# Reading a nanobody interface, one side chain at a time

A glutamate sits on a loop of our target, a HEAT repeat domain-containing protein from Clostridia, offering a negative charge beside a patch of leucines and a proline. Facing it is a 114-residue nanobody, with binding loops CDR1, CDR2 and CDR3. Every structure and binding effect here is a computational prediction, with no experimental measurement behind it.

Target sequence, possibly a single domain: MEREELLEKLRKKDPAESYAAQVYEEHILLTDLLDILETEKTAAKYMAEKIVRYISEDRPQLLYPCFDRLFALLDSDNAFIRLGVILSVPNLLELDSQTERKWENCAGRYLRLLDTDDIAVFGNVVQSVPRILKAYPEAADTVLPRLLETDSHNFYRKQELSPECRNVAVGHVIDCFSVLLCLPGYQEKMIAFAERNRDNERKQVR

Starting nanobody: QVQLQESGGGLVQAGGSLRLSCAASGSISSSDLVGWYRQAPGKQREFVAISVARYIKYAGSVKGRFTISRDNAKNTVYLQMNSLEPEDTAVYYCNVKSPNGNYWGQGTQVTVSA

Folding the sequences together gives this model.
């Protein structure tokens, strides 16, 4: 399909599921969507990102051949594309861990995102932790100590200390821990974290 | 529910060839990931080859010697194994990953003698 023809289809803003069904019938469209994510300046790239993220959830095995291209989009100059890719990459990790194990060479770059002062980036990374640890349990010793310190770390908004951003970050961690409670070795620490933060307005982890 | 059955294993001398087959009880789509894995005694199961759509990838230890293929009309996946080495001795497992599930065969023994 020609690029201009695909761009016109994307401007219709049909549901991501509808476009994904077309990709499942013609797999070259996935490569075309990645080309759009990498190079397109118009709003069509946001629809392309939604489609790719949907595919990462629905049929990760079809997206897996594009692992390196998808991962490289963490360096996109567009913040919304970066935020979406943070969610999409972890959906490939279960398959990756059973096959090529590409994550072993790039995990440090992804996990350094936990050092961000951007609450949206932090939230998306923390939301992805359960999928990362399901695929790569050995990462727990790197990730969980950092998450357990979230309530003592400073977050900033407009270069000013923001207790509100810290509270949001703590809420994300509590939500993450509620999914992870069956993991051996950290359960007591996760419960203690939730207990010392029980006055947080966000949902508590039990 | 898809059932997978491997066949074609056996005893072969080093340098020889074998062709493994994996029959599926249901349809295999080109968007399903098919693969071969192997497990030697006392070792963890390791990836040998995977295929989805036009993407094919081999473990470094078998690249150039093994070929994965499929016949959609027969719902069958193949592994052609050439230039076999004693280190290829293992139980070989067929795997299909689809939206409906992750399916494994029972395995077939391949033994490569020096």
């Amino acid at each position: 399909m020609e690029r201009e023809e695909l761009l016109e289809k994307l401007r219709k803003k049909d549901p991501a599921e509808s476009y994904a069904a077309q990709v499942y019938e013609e797999h070259i469209l996935l490569t075309d969507l990645l080309d759009i994510l990498e190079t397109e300046k118009t709003a069509a790239k946001y629809m392309a990102e939604k489609i790719v993220r949907y595919i990462s959830e629905d049929r990760p095995q079809l997206l897996y051949p594009c692992f390196d291209r998808l991962f490289a989009l963490l360096d996109s100059d567009n913040a919304f594309i970066r935020l979406g890719v943070i969610l999409s990459v972890p959906n490939l990790l279960e398959l990756d861990s059973q096959t090529e194990r590409k994550w072993e060479n790039c995990a440090g770059r992804y996990l350094r995102l936990l050092d961000t002062d951007d609450i949206a980036v932090f939230g998306n990374v923390v939301q992805s932790v359960p999928r990362i640890l399901k695929a790569y349990p050995e990462a727990a010793d790197t990730v969980l100590p950092r998450l357990l310190e979230t309530d003592s770390h400073n977050f900033y908004r407009k270069q000013e200390l923001s207790p509100e951003c810290r509270n949001v970050a703590v809420g994300h961690v509590i939500d993450c821990f509620s999914v992870l409670l069956c993991l051996p070795g950290y359960q007591e620490k996760m419960i203690a974290f939730a207990e010392r933060n029980r006055d947080n307005e966000r949902k508590q982890v039990r | 529910q898809v059932q997978l059955q491997e066949s074609g294993g056996g005893l072969v001398q080093a340098g020889g060839s074998l062709r493994l087959s994996c029959a599926a009880s249901g349809s295999i789509s080109s968007s399903d990931l098919v693969g071969w894995y192997r497990q030697a005694p006392g070792k963890q199961r390791e990836f040998v080859a995977i295929s989805v759509a036009r993407y094919i990838k081999y473990a470094g230890s078998v690249k150039g010697r093994f070929t994965i293929s499929r016949d959609n009309a027969k719902n069958t996946v193949y592994l052609q194994m050439n230039s076999l080495e004693p280190e290829d001795t293992a139980v070989y497992y067929c795997n299909v990953k689809s939206p409906n599930g992750n399916y494994w065969g029972q395995g077939t023994q391949v033994t490569v003698s020096a």

Residues are numbered sequentially along each chain, without an antibody numbering scheme. Each trial makes one change to the parent, the best design so far.

## 1. Leucine 33 to phenylalanine

Problem: The binder's Leu33, in CDR1, rests against the target's Gln61 and Leu95. Does changing it to phenylalanine improve binding?

Solution: No, predicted binding is far worse, and the variant has no reliable placement on the target. Both side chains are hydrophobic, so the likely trouble is shape: a rigid ring may not fit where leucine does.

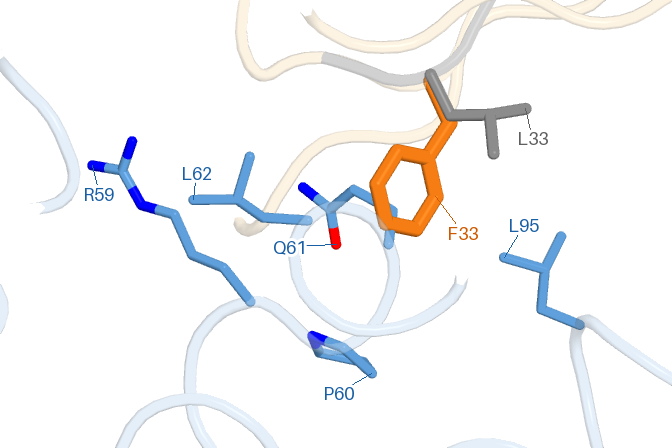
Leucine 33 to phenylalanine, overlaid on the parent's pose near target Gln61 and Leu95, with the old side chain grey, the new one orange and target residues blue. Dashes in these pictures mark polar contacts in a single prediction; the description keeps to bonds found in a majority of the models.

## 2. Alanine 53 to serine

Problem: In CDR2, the binder's Ala53 touches His27 on a target helix. Does serine here favour binding or disfavour it?

Solution: It favours predicted binding, and this variant becomes the parent. Ser53 keeps the contact with His27 and adds a hydrogen bond to it. A hydroxyl probably suits this spot because it gives the histidine a polar partner with little added bulk.

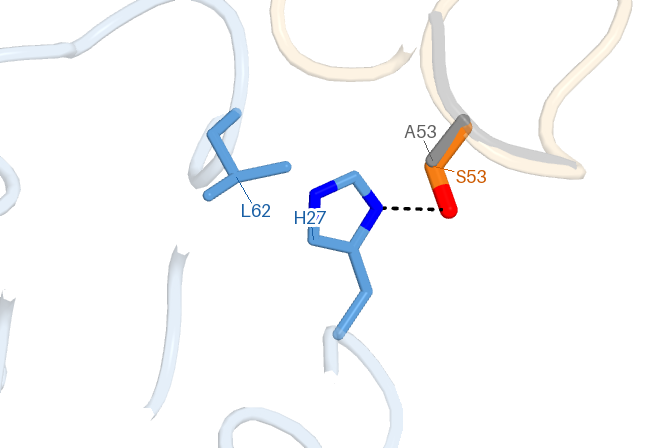
Alanine 53 to serine, with target His27 and Leu62.

## 3. Serine 31 to alanine

Problem: In the new parent, Ser31 of CDR1 also hydrogen-bonds to the target's His27. What happens to affinity when it becomes alanine?

Solution: Predicted affinity falls. Ala31 only grazes the target's His27, Arg59, Gln61 and Leu62. A methyl group cannot hydrogen-bond, and such faint contacts seem a poor replacement.

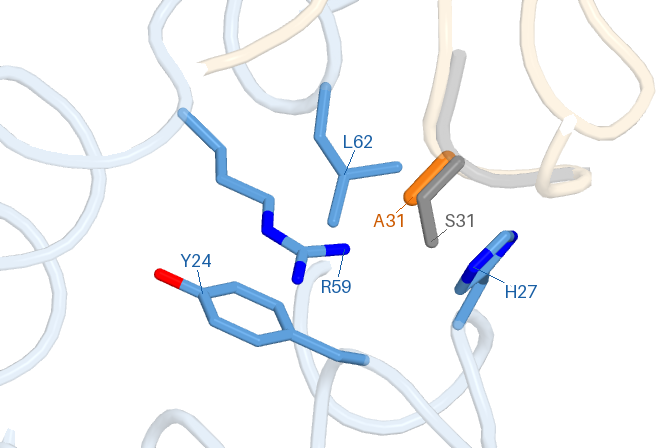
Serine 31 to alanine, with target Tyr24, His27, Arg59 and Leu62.

## 4. Tyrosine 55 to leucine

Problem: The binder's Tyr55, in CDR2, lies against the target's Pro65 and hydrogen-bonds to Glu100, the loop glutamate. Would a leucine variant bind less well than the parent?

Solution: Yes, far less well by prediction, and no convincing complex emerges. Leucine gives up both a flat ring, well suited to lying against proline, and a hydroxyl. Either loss could matter.

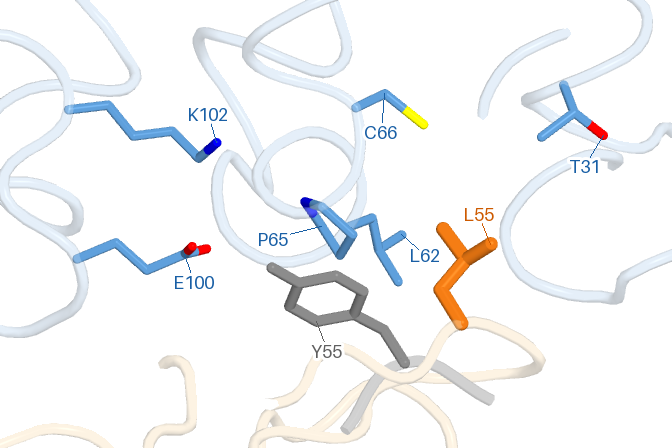
Tyrosine 55 to leucine, with target Leu62, Pro65, Glu100 and Lys102.

## 5. Valine 52 to tyrosine

Problem: Val52, in the binder's CDR2, nestles against the target's Leu62 and Pro65. Does tyrosine in its place improve binding?

Solution: No, it makes predicted binding much worse and leaves the binder's position uncertain. This nonpolar patch may be closely matched to valine's shape, which a long aromatic side chain cannot imitate.

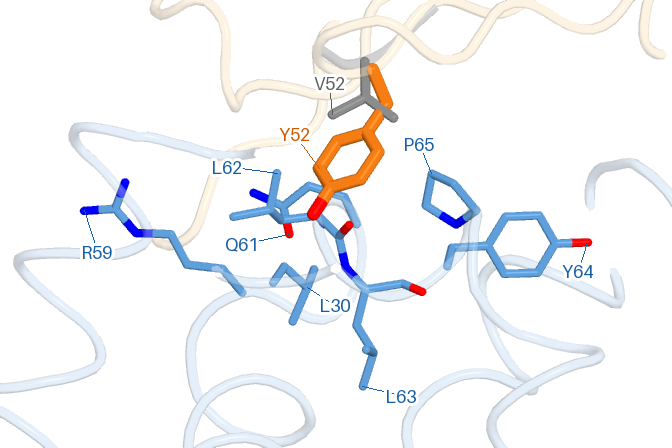
Valine 52 to tyrosine, overlaid on the parent's pose near target Gln61, Leu62, Tyr64 and Pro65.

## 6. Lysine 57 to alanine

Problem: Lys57, in CDR2, lies against the target's Glu100 and forms a salt bridge with it. Does trimming it to alanine favour binding or disfavour it?

Solution: The prediction favours it, so Ala57 joins Ser53 in the parent. Alanine still touches Glu100, though the salt bridge is gone. The binder's Tyr55 gains contact with target Tyr64 and Glu100 and a hydrogen bond to target Lys102, while the binder's Lys97 loses its hydrogen bond to target Gln98.

Removing the long lysine plausibly lets Tyr55 settle more fully. Exposed salt bridges often contribute little, since water already stabilises both charges.

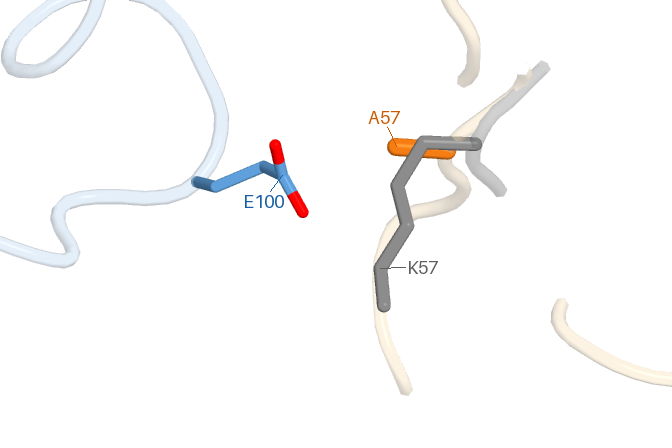
Lysine 57 to alanine, with target Glu100.

## 7. Tyrosine 55 to arginine

Problem: The binder's Tyr55 now touches the target's Tyr64, Pro65 and Glu100, and hydrogen-bonds to Glu100 and Lys102. What happens to affinity with arginine here?

Solution: Predicted affinity drops sharply, with no dependable binding arrangement. Arginine could pair with Glu100, but it would bring a positive charge near Lys102. Like leucine, it also lacks the ring and hydroxyl that appear to suit this surface.

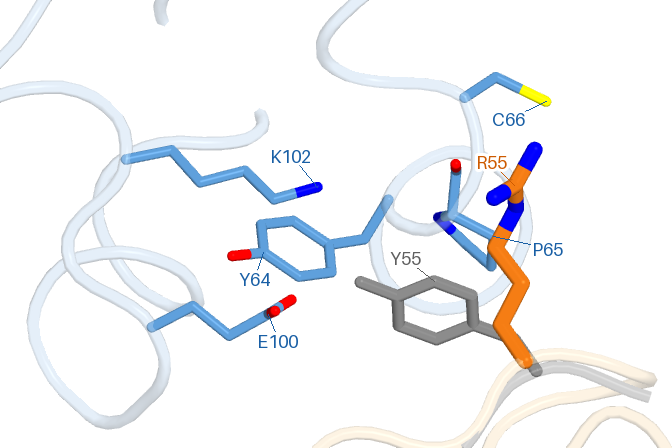
Tyrosine 55 to arginine, overlaid on the parent's pose near target Tyr64, Pro65, Glu100 and Lys102.

## 8. Asparagine 102 to serine

Problem: The binder's Asn102, in CDR3, makes no consistent contact with the target. Would a serine variant bind less well than the parent?

Solution: No, it is expected to bind about as well, and the parent stays. Serine finds no regular partner either, so the target probably has little way to distinguish these small polar side chains.

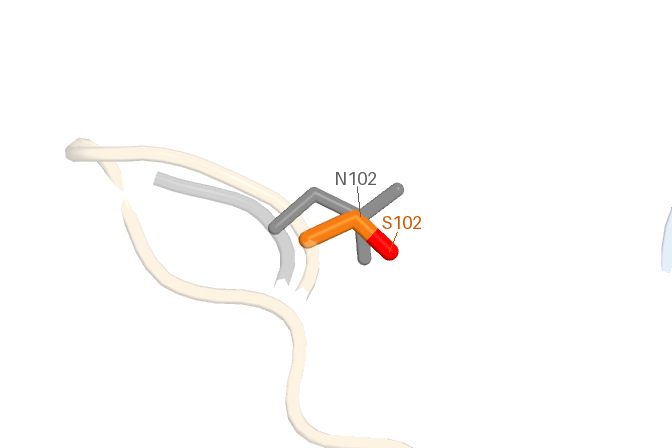
Asparagine 102 to serine, with no target residue near enough to draw.

## 9. Serine 30 to aspartate

Problem: Ser30, in CDR1, just brushes the target's His27. Does changing it to aspartate improve binding?

Solution: No, the predicted effect is roughly neutral, and the change is not kept. Asp30 brushes His27 just as lightly. At the rim of the interface, the added charge presumably stays mostly in water.

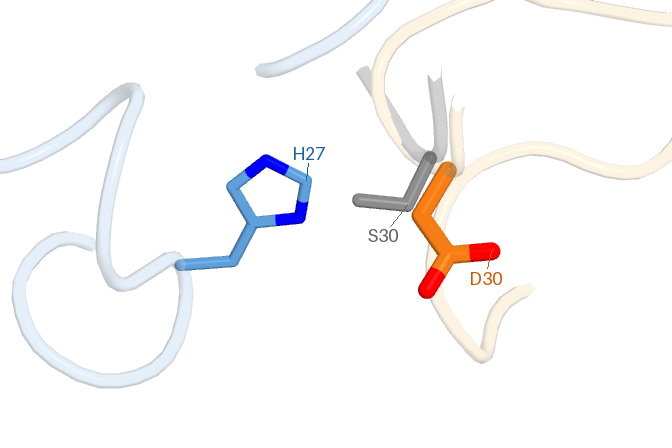
Serine 30 to aspartate, with target His27.

## 10. Arginine 54 to glycine

Problem: Arg54 sits between the binder's Ser53 and Tyr55 but has no lasting hold on the target. Does glycine here favour binding or disfavour it?

Solution: Neither, the prediction suggests, so the parent keeps arginine. Gly54 stays clear of the target too. Tyr55 loses its close packing with target Glu100 while retaining the hydrogen bond, apparently at little cost.

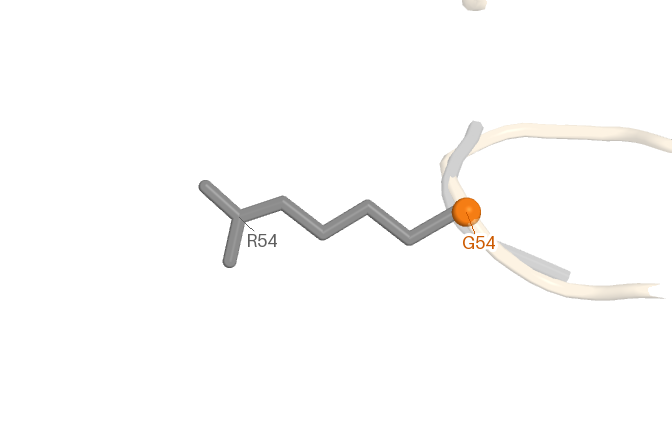
Arginine 54 to glycine, with no target residue within drawing range.

## 11. Valine 52 to threonine

Problem: Back to the binder's Val52, against the target's Leu62 and Pro65. What happens to affinity when threonine is introduced?

Solution: Computed affinity falls steeply, and the complex cannot be placed with confidence. Threonine has nearly valine's shape but swaps a methyl for a hydroxyl. Pressing that polar group into a nonpolar patch is probably costly, so size alone seems insufficient.

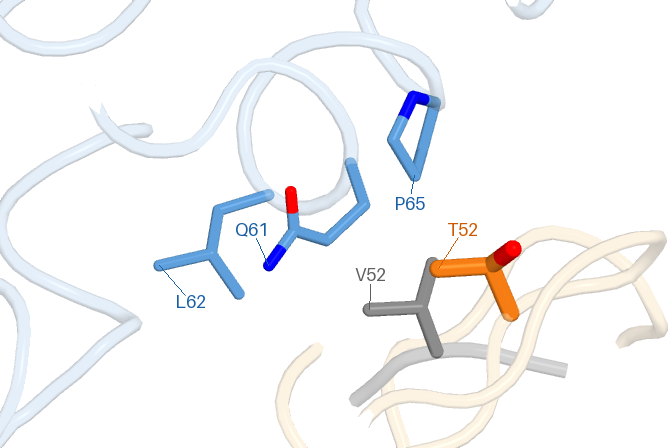
Valine 52 to threonine, with target Gln61, Leu62 and Pro65.

## 12. Valine 52 to leucine

Problem: Leucine is nonpolar like the binder's Val52, and one carbon larger. With it facing target Leu62 and Pro65, would the variant bind less well than the parent?

Solution: Yes, it is predicted to bind far less well. Leu52 still meets both residues, but the binder's Ser53 loses its hydrogen bond and packing with target His27, and Tyr55 no longer sits snugly against Glu100. The different shape may push CDR2 out of register.

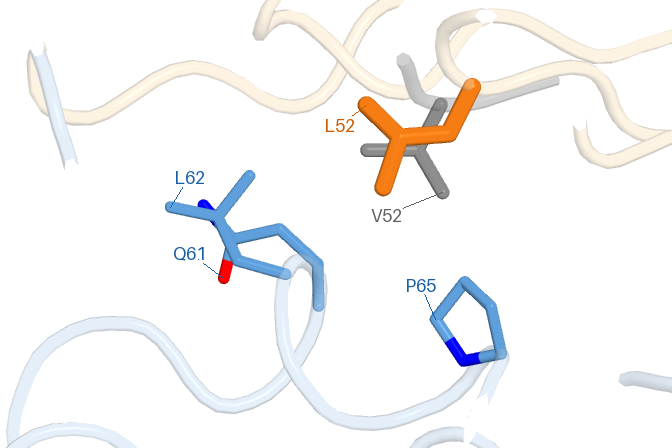
Valine 52 to leucine, with target Gln61, Leu62 and Pro65.

## 13. Tyrosine 55 to tryptophan

Problem: The binder's Tyr55 lies along target Tyr64, Pro65 and Glu100, hydrogen-bonding to Glu100 and Lys102. Does tryptophan, another aromatic residue, improve binding?

Solution: No, modelled binding is far worse, with no trustworthy pose. Tryptophan is larger, and its ring NH only donates hydrogen bonds, whereas a hydroxyl can also accept one from lysine. Together with leucine and arginine, this suggests a need for tyrosine's particular pairing of ring and hydroxyl.

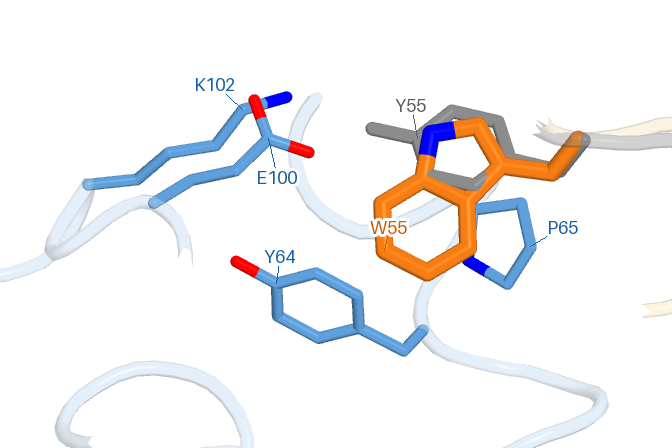
Tyrosine 55 to tryptophan, with target Tyr64, Pro65, Glu100 and Lys102.

## 14. Serine 31 to isoleucine

Problem: The binder's Ser31 hydrogen-bonds to the target's His27. Does the larger, nonpolar isoleucine favour binding or disfavour it?

Solution: It disfavours predicted binding. Ile31 leans on target His27 and Leu62, but the hydrogen bond is gone, and the binder's Tyr55 loses its packing with Glu100. Alanine and isoleucine differ greatly in size yet both fall short, pointing to the missing hydroxyl.

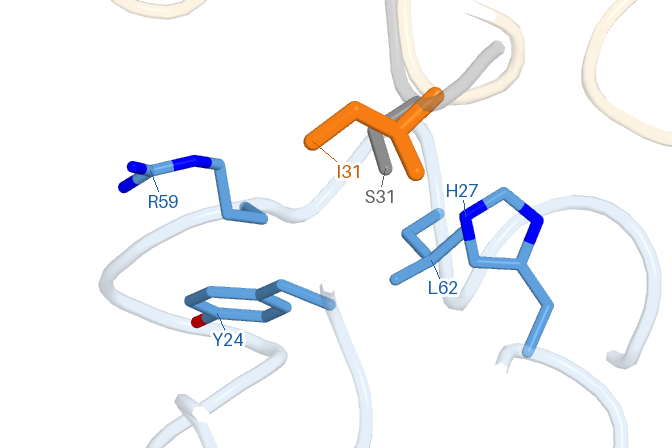
Serine 31 to isoleucine, with target Tyr24, His27, Arg59 and Leu62.

## 15. Leucine 33 to isoleucine

Problem: The binder's Leu33 contacts the target's Gln61 and Leu95. What happens to affinity when it becomes its isomer, isoleucine?

Solution: Predicted affinity falls a long way, and no credible docked structure results. Isoleucine has the same volume but branches closer to the backbone. As with phenylalanine, the likely lesson is that this position needs leucine's shape as well as its hydrophobicity.

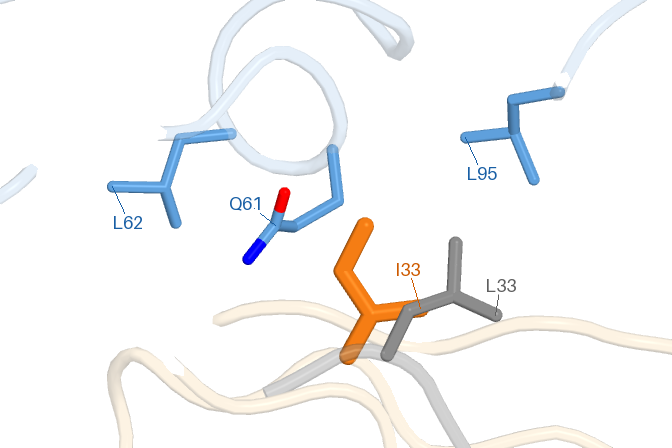
Leucine 33 to isoleucine, with target Gln61, Leu62 and Leu95.

## 16. Serine 53 to tyrosine

Problem: The binder's Ser53 touches and hydrogen-bonds to the target's His27. Would a tyrosine variant bind less well than the parent?

Solution: Yes, less well according to the prediction. Tyr53 lies against target Glu26 and Leu62 instead, and the binder's Ser31 also loses its hydrogen bond to His27. Since serine beats both alanine and tyrosine, the histidine seems to want a hydroxyl held close to the binder's backbone.

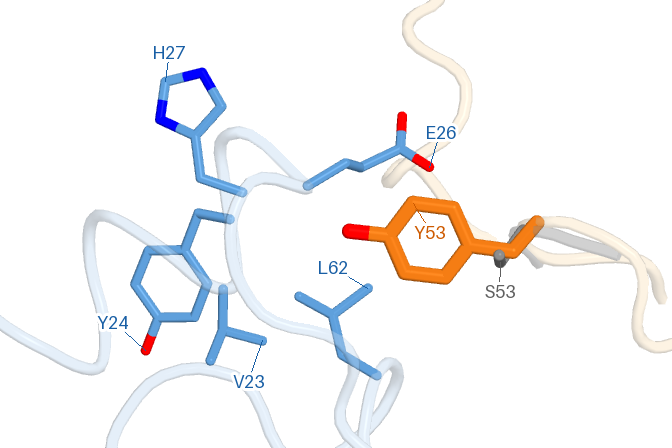
Serine 53 to tyrosine, with target Tyr24, Glu26, His27 and Leu62.

## 17. Lysine 97 to valine

Problem: Lys97, in the binder's CDR3, lies against the target's Leu95. Does changing it to valine improve binding?

Solution: No, predicted binding becomes much worse. Val97 misses Leu95 and only skims target Gln61. The binder's Tyr55 also loses its packing with Tyr64 and Glu100 and its hydrogen bond to Lys102. Lysine's long hydrocarbon stem probably supplies reach that valine lacks, and losing it may shift the whole binder.

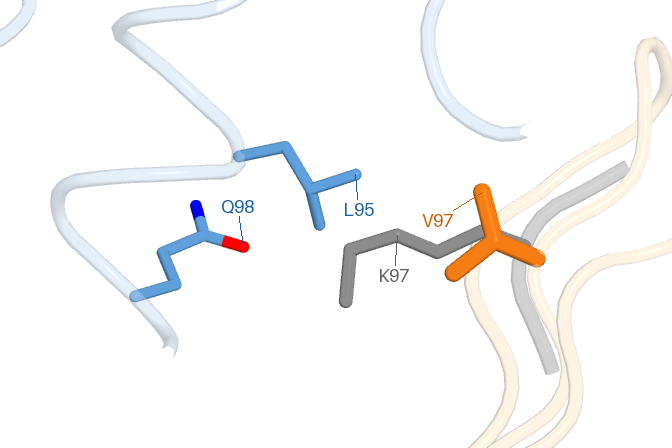
Lysine 97 to valine, with target Leu95 and Gln98.

## 18. Valine 52 to alanine

Problem: The binder's Val52 fills the space beside the target's Leu62 and Pro65. Does shrinking it to alanine favour binding or disfavour it?

Solution: It strongly disfavours predicted binding. Ala52 retains only a glancing contact with Pro65. The binder's Ser31 gains packing with target His27, but Ser53 loses its hold on that histidine and Tyr55 parts from Tyr64. With larger, smaller and more polar replacements all faring badly, valine appears to seat CDR2 through a close nonpolar fit.

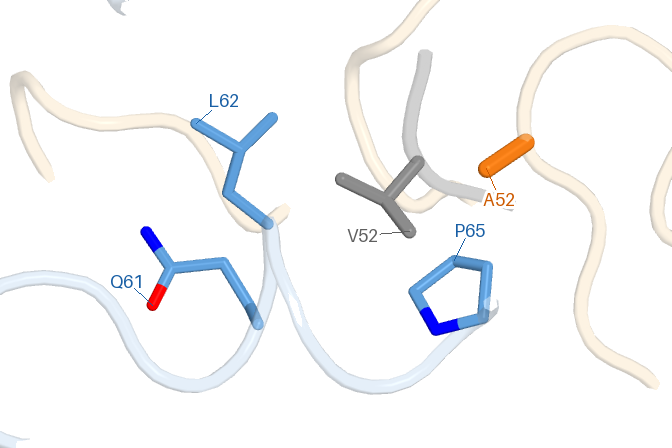
Valine 52 to alanine, with target Gln61, Leu62 and Pro65.

## What this target wants

The best design overall comes from trial 6 and carries two changes, alanine 53 to serine and lysine 57 to alanine. Its interface is modelled with confidence, and it is predicted to bind far better than the starting nanobody.

Final nanobody: QVQLQESGGGLVQAGGSLRLSCAASGSISSSDLVGWYRQAPGKQREFVAISVSRYIAYAGSVKGRFTISRDNAKNTVYLQMNSLEPEDTAVYYCNVKSPNGNYWGQGTQVTVSA

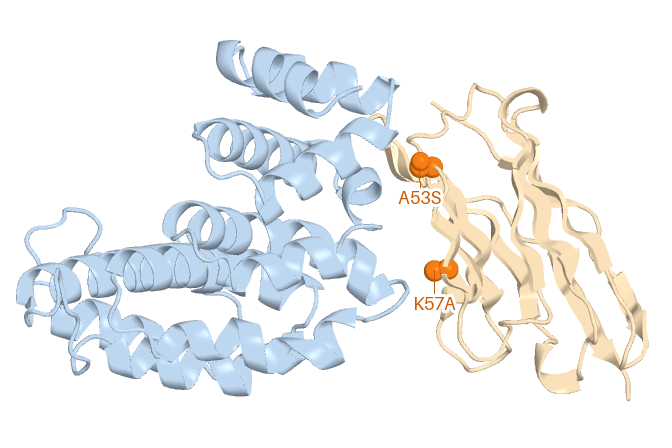
The final complex, with the target pale blue, the binder pale orange and the changed side chains, Ser53 and Ala57, as orange spheres.

The predictions favour an exact fit at the centre of the site. That means valine at binder position 52 against target Leu62 and Pro65, leucine at 33 against Gln61 and Leu95, and a long side chain such as lysine at 97 to reach Leu95. At 55 they favour tyrosine, which lies along Tyr64 and Pro65 and hydrogen-bonds to Glu100 and Lys102.

Around the target's His27, they favour small hydroxyl side chains, with serine at binder positions 31 and 53. Beside Glu100, alanine at 57 is preferred to lysine despite the lost salt bridge.

Binder positions 30, 54 and 102 tolerate the changes tried, without predicted gain. The binder's Phe47 and Ile50 touch target Thr99, and its Pro99 touches Arg59, but their importance is untested.

The changes to avoid, on these predictions, are nonpolar residues at 31, bulk at 53, a short side chain at 97, and even conservative-looking swaps at 33, 52 and 55.